# Nanobody mutations against Streptococcus pneumoniae SP70585_0254

Target, the UPF0473 protein SP70585_0254: MSHDHNHDHEERELITLVDEQGNETLFEILLTIDGKEEFGKNYVLLVPVNAEEDEDGQVEIQAYSFIENEDGTEGELQPIPEDSEDEWNMIEEVFNSFMEE

Starting nanobody: QVQLVESGGALVQPGGSLRLSCAASGFVFRLFPMRWYRQAPGKEREWVAAITFLRAKTTYEDSVKGRFTISRDDARNTVYLQMNSLKPEDTAVYYCAAKQVLRIPGAPSGDSPLHWGQGTQVTVSS

Predicted structure:
Amino acid sequence: MSHDHNHDHEERELITLVDEQGNETLFEILLTIDGKEEFGKNYVLLVPVNAEEDEDGQVEIQAYSFIENEDGTEGELQPIPEDSEDEWNMIEEVFNSFMEE
Amino acid sequence: QVQLVESGGALVQPGGSLRLSCAASGFVFRLFPMRWYRQAPGKEREWVAAITFLRAKTTYEDSVKGRFTISRDDARNTVYLQMNSLKPEDTAVYYCAAKQVLRIPGAPSGDSPLHWGQGTQVTVSS
Repeated sequence: MSHDHNHDHEERELITLVDEQGNETLFEILLTIDGKEEFGKNYVLLVPVNAEEDEDGQVEIQAYSFIENEDGTEGELQPIPEDSEDEWNMIEEVFNSFMEE
Repeated sequence: QVQLVESGGALVQPGGSLRLSCAASGFVFRLFPMRWYRQAPGKEREWVAAITFLRAKTTYEDSVKGRFTISRDDARNTVYLQMNSLKPEDTAVYYCAAKQVLRIPGAPSGDSPLHWGQGTQVTVSS
């Protein structure tokens, strides 16, 4: 069973992502998830720093997977397939537990 | 578990000031929008003020604009309501509330329930 090792809740960790059009968006890293044992990869959950609530008063976070490079650096963020139910169920469970800690 | 504990309610004279506090625990406070509501005797609970989590933007019900100020201290897990120029119609039990607005992609959209404190009584009377 994977354990969440990122507990730095009081210090903002920021990352800039660039979309296909070259637009840069600054995100706050909410948590990272060690999924190596179950899925062979790690995950990061992000929220845009300037996020605005949608029509339902909610903010959709973003989640990506990554694999550590051989030199120990973090690999490129990859999308998680929408139909990967096991991954999304795990992510939701960890996220909900994180939010209620 | 989510816990919200309001304090600072008191009896004050019209025109006076009062500062309410709401201490939060059991959740990642910095990621939750916070709200104040109030309930006067015989009336339904009504929204008073709100503050977002990221940029701490504030909004207010019309009757309190310019008199009440909501603020937050994420380091202390506390939200405040500074109430100035108090009027008898501000008499109510004041409640702090938290709502989780973050959702995972693909999760069903819809309002989450509010988490409530037990309230603190504010009475504005001569």

The target site combines hydrophobic helix residues (W88, F95, F98, M99), strand residues (E28, L30, V47) and an acidic loop spanning N50 to I61. All structures and binding outcomes here are computed, and none is measured. Numbering is sequential along each chain, with no antibody scheme applied. Each candidate adds mutations to the template, the best nanobody so far.

## CDR1 and CDR3 around target M99

Q100->N/S109->G changes two CDR3 residues: Q100 rests against target M99, and S109 hydrogen-bonds to target D56 and Q58. The predicted call is that binding is flat. N100 only grazes the target and G109 has no steady contact, but new contacts elsewhere with target E100 and E101 may compensate.

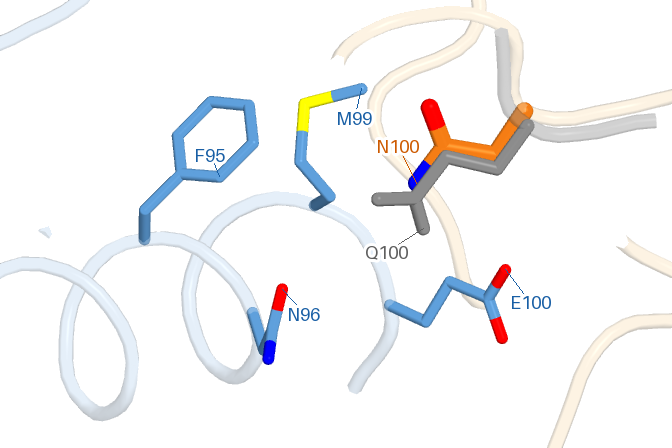
Q100->N near target F95, M99 and E100, with the old side chain gray, the new one orange and target residues blue. Throughout, dashed lines are the polar contacts of just the one model drawn; the description keeps to bonds found in a majority of the models.

V28->I/Q100->V replaces Q100 along with V28, which lies against target F98 and M99 and shares a backbone hydrogen bond with the latter. Against the template, this candidate ranks lower for predicted binding. I28 keeps those contacts and reaches target E101, while V100 loses its hold on target M99, a possible cost.

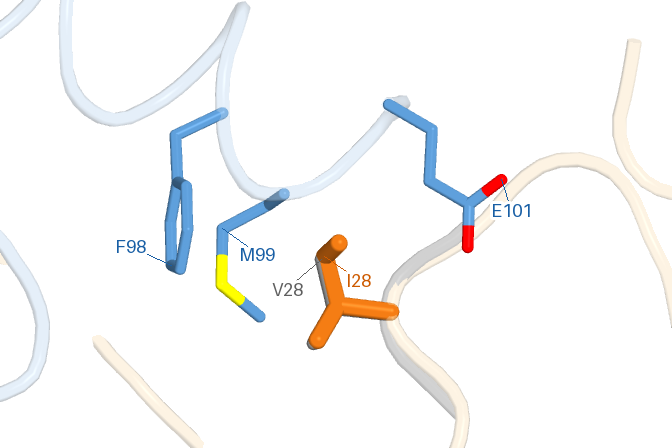
V28->I beside target F98, M99 and E101.

In L54->F/L102->I, the CDR2 leucine touches target V49, and the CDR3 leucine sits among target V59, I61, F95 and M99. Incorporating both mutations is expected to reduce affinity sharply. F54 adds target V47, but I102 retains only target I61 and F95. Branching nearer the backbone may keep isoleucine from filling this hydrophobic patch.

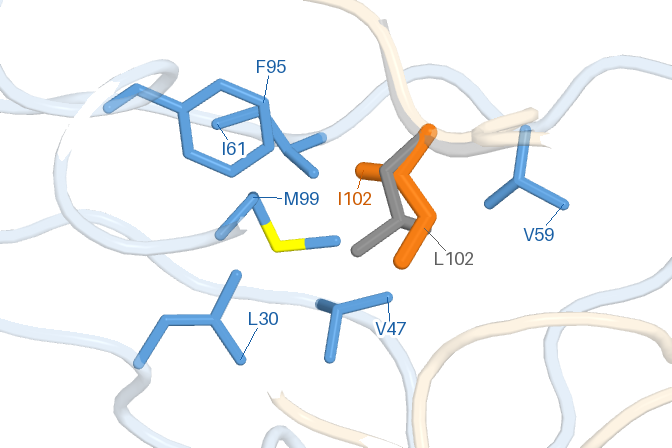
L102->I among target V59, I61, F95 and M99.

F27->I/F32->V removes two CDR1 rings: F27 skims the target's last three residues, and F32 leans on target M99. By the model's account, the pair likely diminishes binding. I27 stays peripheral, V32 has no steady contact, and binder L102 loses target F95. Valine may be too short to reach target M99.

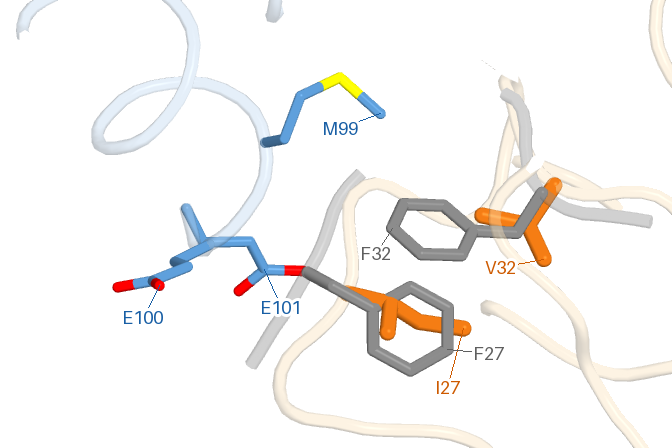
F27->I/F32->V near target M99, E100 and E101.

## The acidic loop and neighboring surfaces

P33->G/P105->I replaces P33, which brushes target E53, and P105, which contacts target E60, I61 and W88. In the model, the nanobody appears no better or worse at binding. I105 touches target E60 and Q62 and makes a backbone hydrogen bond to target I61, perhaps helping offset the loss of binder R103's salt bridges.

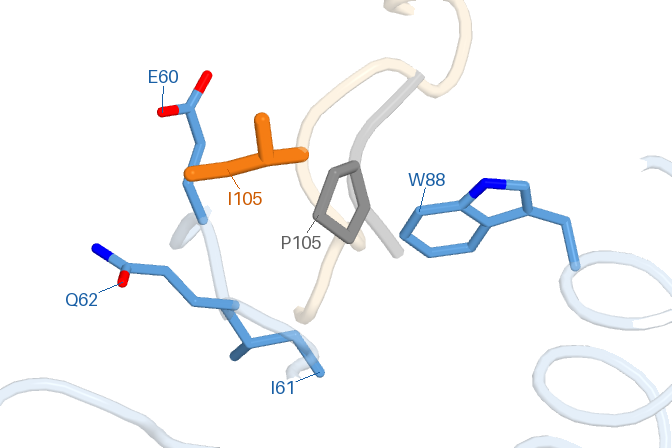
P105->I beside target E60, I61, Q62 and W88.

V28->T/P105->I combines that proline mutation with a polar replacement for the valine on target F98 and M99. The prediction is that it probably impairs binding. T28 hydrogen-bonds to the backbone of target F98 but stops packing against target M99. Since P105->I was tolerated in the previous pairing, this lost packing is a plausible cause.

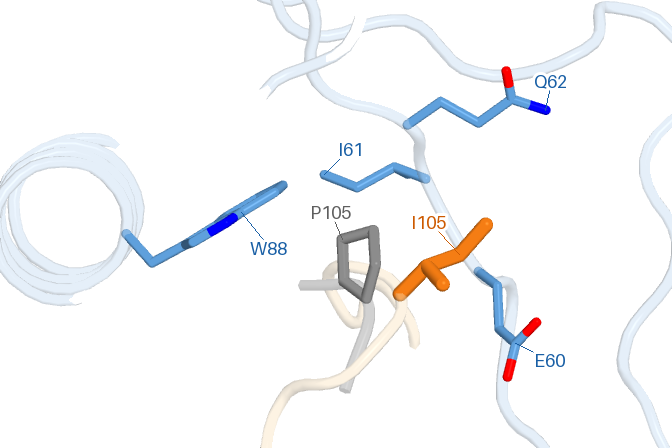
P105->I with target E60, I61, Q62 and W88.

V28->W/K99->A enlarges the same valine and trims K99, which only skirts target D56. Here the computed call is that binding is far down. No reliable pose emerges, so contacts cannot explain the drop or assign it to either mutation.

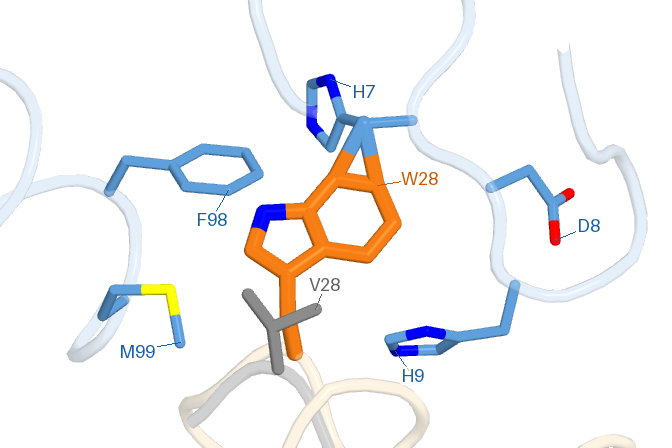
V28->W near target H7, D8, H9, F98 and M99.

L54->S/V101->L alters the leucine on target V49 and a valine whose backbone pairs with target V59. Compared with the template, it ranks lower for modelled binding. L101 keeps the pairing and adds packing against target E53, Q58 and V59, whereas S54 makes no lasting contact. Losing hydrophobic cover over target V49 may outweigh those gains.

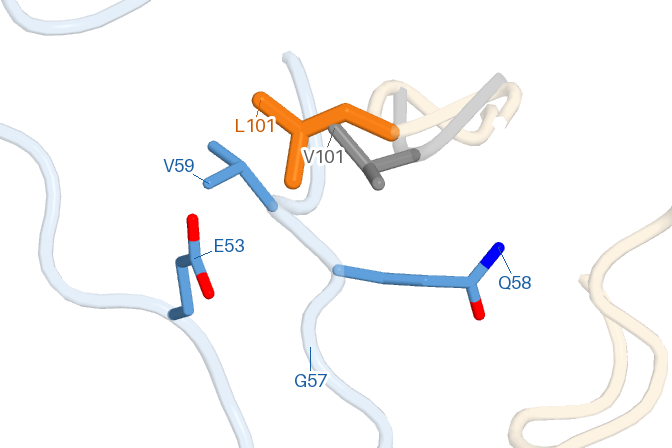
V101->L beside target E53, G57, Q58 and V59.

R30->N/P105->K replaces R30, salt-bridged to target E28, and the proline on target E60, I61 and W88. Incorporating the pair is predicted to reduce affinity. N30 merely grazes target R12, while K105 packs only against target E60 and bonds to the backbone of target I61. The missing salt bridge and reduced hydrophobic packing could both contribute.

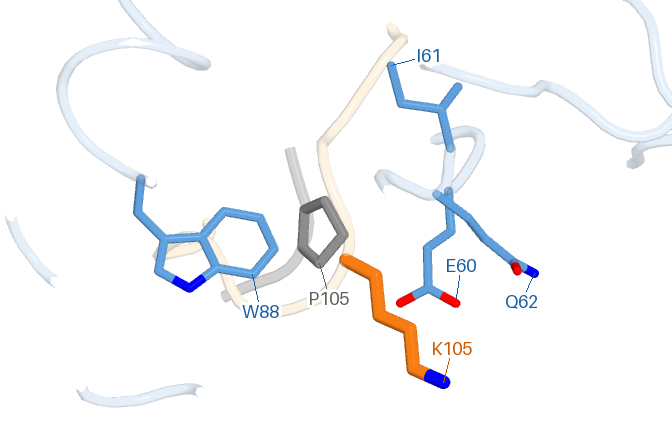
P105->K near target E60, I61, Q62 and W88.

Q100->W/R103->L changes the glutamine on target M99 and an arginine that forms salt bridges with target D54 and E60 and a hydrogen bond with target Q58. The model suggests no real effect on binding. W100 covers target M99 and E100, and L103 keeps the backbone hydrogen bonds to target V59 and I61. That pairing may matter more than the charge, or the tryptophan may compensate.

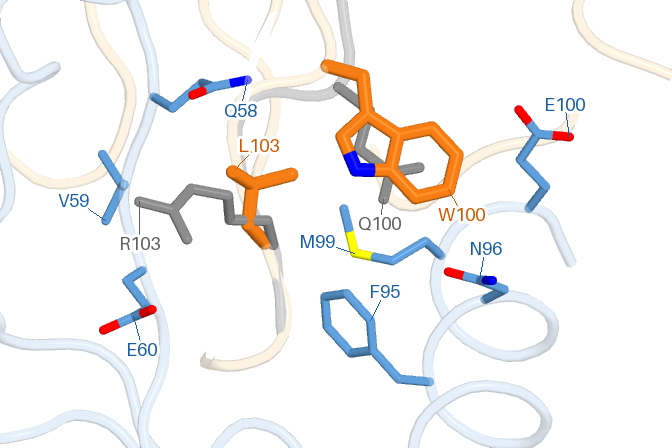
Q100->W/R103->L with target Q58, V59, E60, M99 and E100.

F32->W/P105->I enlarges the ring on target M99 and again replaces the proline by target W88. The modelled nanobody binds about as well as the template. W32 still rests on target M99, suggesting that either ring can serve, while I105 offers only a backbone hydrogen bond to target I61.

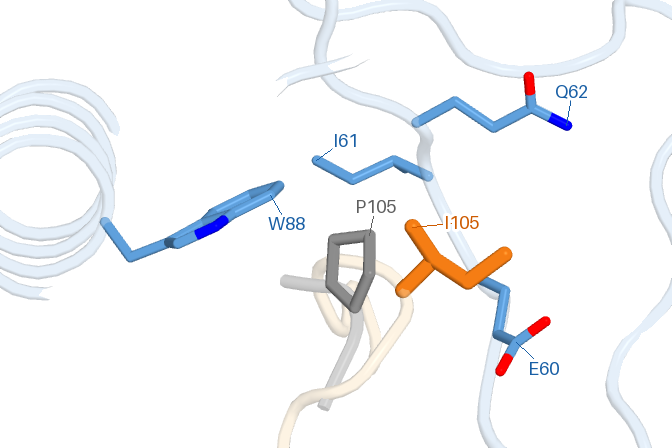
P105->I alongside target E60, I61, Q62 and W88.

## CDR2 and the surface from target V47 to V59

L54->F/R55->N changes the leucine on target V49 and an arginine that lightly touches target V49 and N50. It probably improves binding, according to the prediction, and becomes the template. F54 spans target V47 and V49, and N55 stays marginal. Broader hydrophobic cover may help, though neither mutation is tested alone. The result also points to L102->I as the likelier problem in L54->F/L102->I.

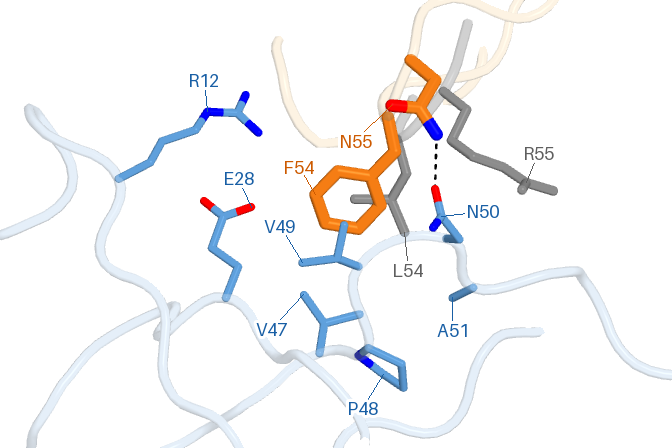
L54->F/R55->N near target E28, V47, V49 and N50.

V101->H/S112->N replaces the valine paired with target V59 and a serine that, in this template, hydrogen-bonds to target Q58. The call is for no change in predicted binding. H101 adds hydrogen bonds to target E53 and the backbone of target G57, but binder positions 103 and 112 lose theirs to target Q58, possibly an even trade.

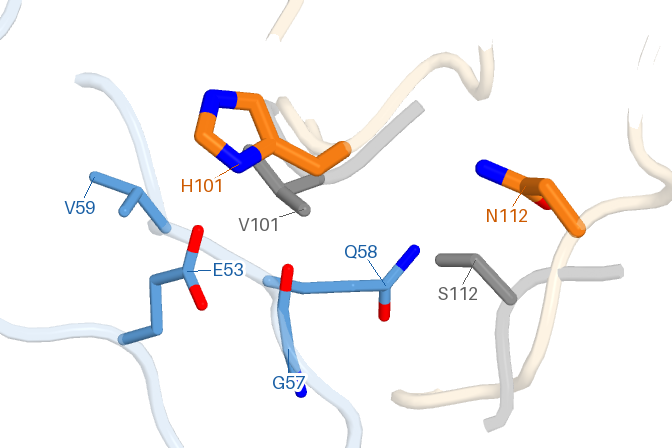
V101->H/S112->N beside target E53, G57, Q58 and V59.

F54->Y/S109->G adds a hydroxyl to the ring on target V47 and V49 and removes a serine bonded to target D56. This candidate ranks above the template for computed binding and replaces it. Y54 keeps the packing, reaches target N50 and hydrogen-bonds to target E28. G109 has no steady contact and was part of a neutral pair earlier, so tyrosine's fit to this mixed greasy and acidic surface is the likelier explanation.

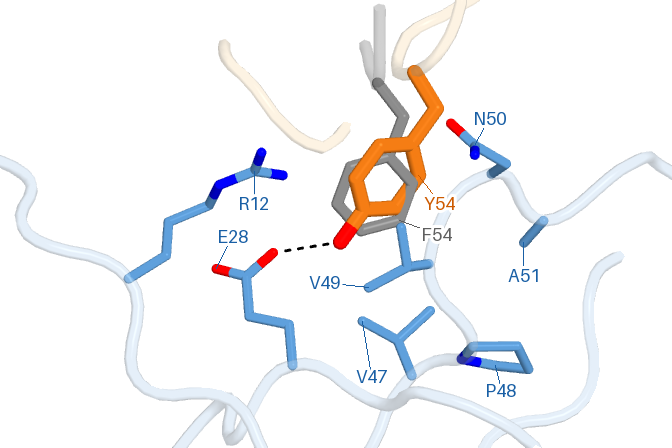
F54->Y among target E28, V47, V49 and N50.

## CDR1 and CDR2 together

V28->R/N55->G changes the valine on target F98 and M99 and an asparagine that brushes target N50. Incorporating the pair is not expected to alter affinity. R28 preserves the valine's contacts and adds salt bridges to target E10 and E101. G55 makes no steady contact, and binder Y54 loses target V49 and N50, which may cancel any gain.

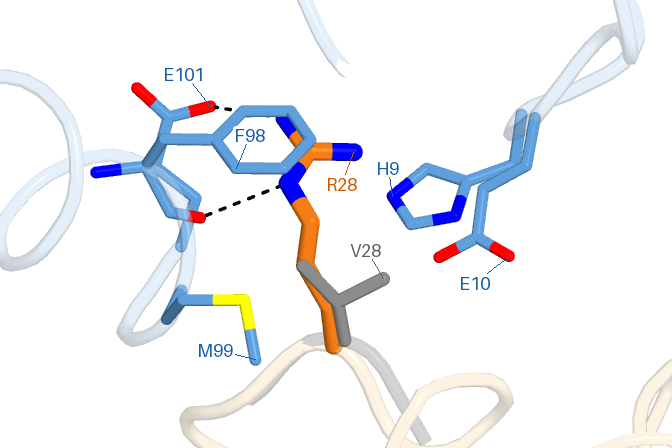
V28->R near target E10, F98, M99 and E101.

P33->D/F53->I alters two fringe residues, P33 by target E53 and F53 by target A51 and V59. In the model, it appears to leave the nanobody better at binding, and it becomes the template. I53 grazes target E53, and D33 sits close to that same acid, normally a repulsive arrangement. These contacts do not explain the gain, though binder F32 and T52 newly pack against target E100 and E53, respectively.

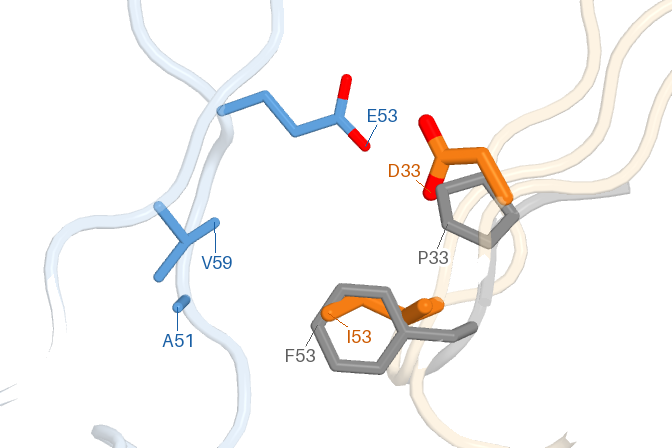
P33->D/F53->I beside target A51, E53 and V59.

## The whole interface

The best design carries P33->D/F53->I/L54->Y/R55->N/S109->G. It ranks far above the start for predicted binding, with a confidently modelled interface.

Final nanobody: QVQLVESGGALVQPGGSLRLSCAASGFVFRLFDMRWYRQAPGKEREWVAAITIYNAKTTYEDSVKGRFTISRDDARNTVYLQMNSLKPEDTAVYYCAAKQVLRIPGAPGGDSPLHWGQGTQVTVSS

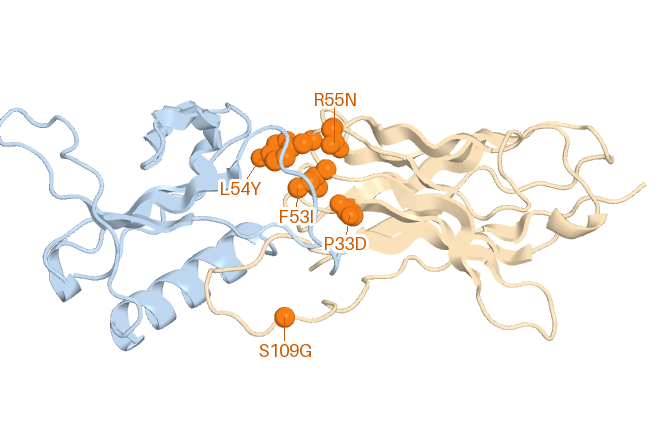
The final complex, with the target pale blue, the nanobody pale orange and side chains that differ from the start as orange spheres.

The predictions favor a CDR3 whose backbone at positions 101 and 103 pairs with target V59 and I61, with some freedom in those two side chains. Binder L102, I104 and P105 supply hydrophobic cover for target I61, W88, F95 and M99. In CDR1, the favored designs keep L31 on the hydrophobic patch, R30 against target E28, an aromatic residue at 32, and valine or arginine at 28 on target F98 and M99. In CDR2, they have a ring at 54, preferably a tyrosine that reaches both target V47 and E28.

The predictions argue against isoleucine at 102, serine at 54, valine at 32, asparagine at 30, and tryptophan, threonine or isoleucine at 28. Every candidate carries two mutations, so these preferences for single positions remain inferences.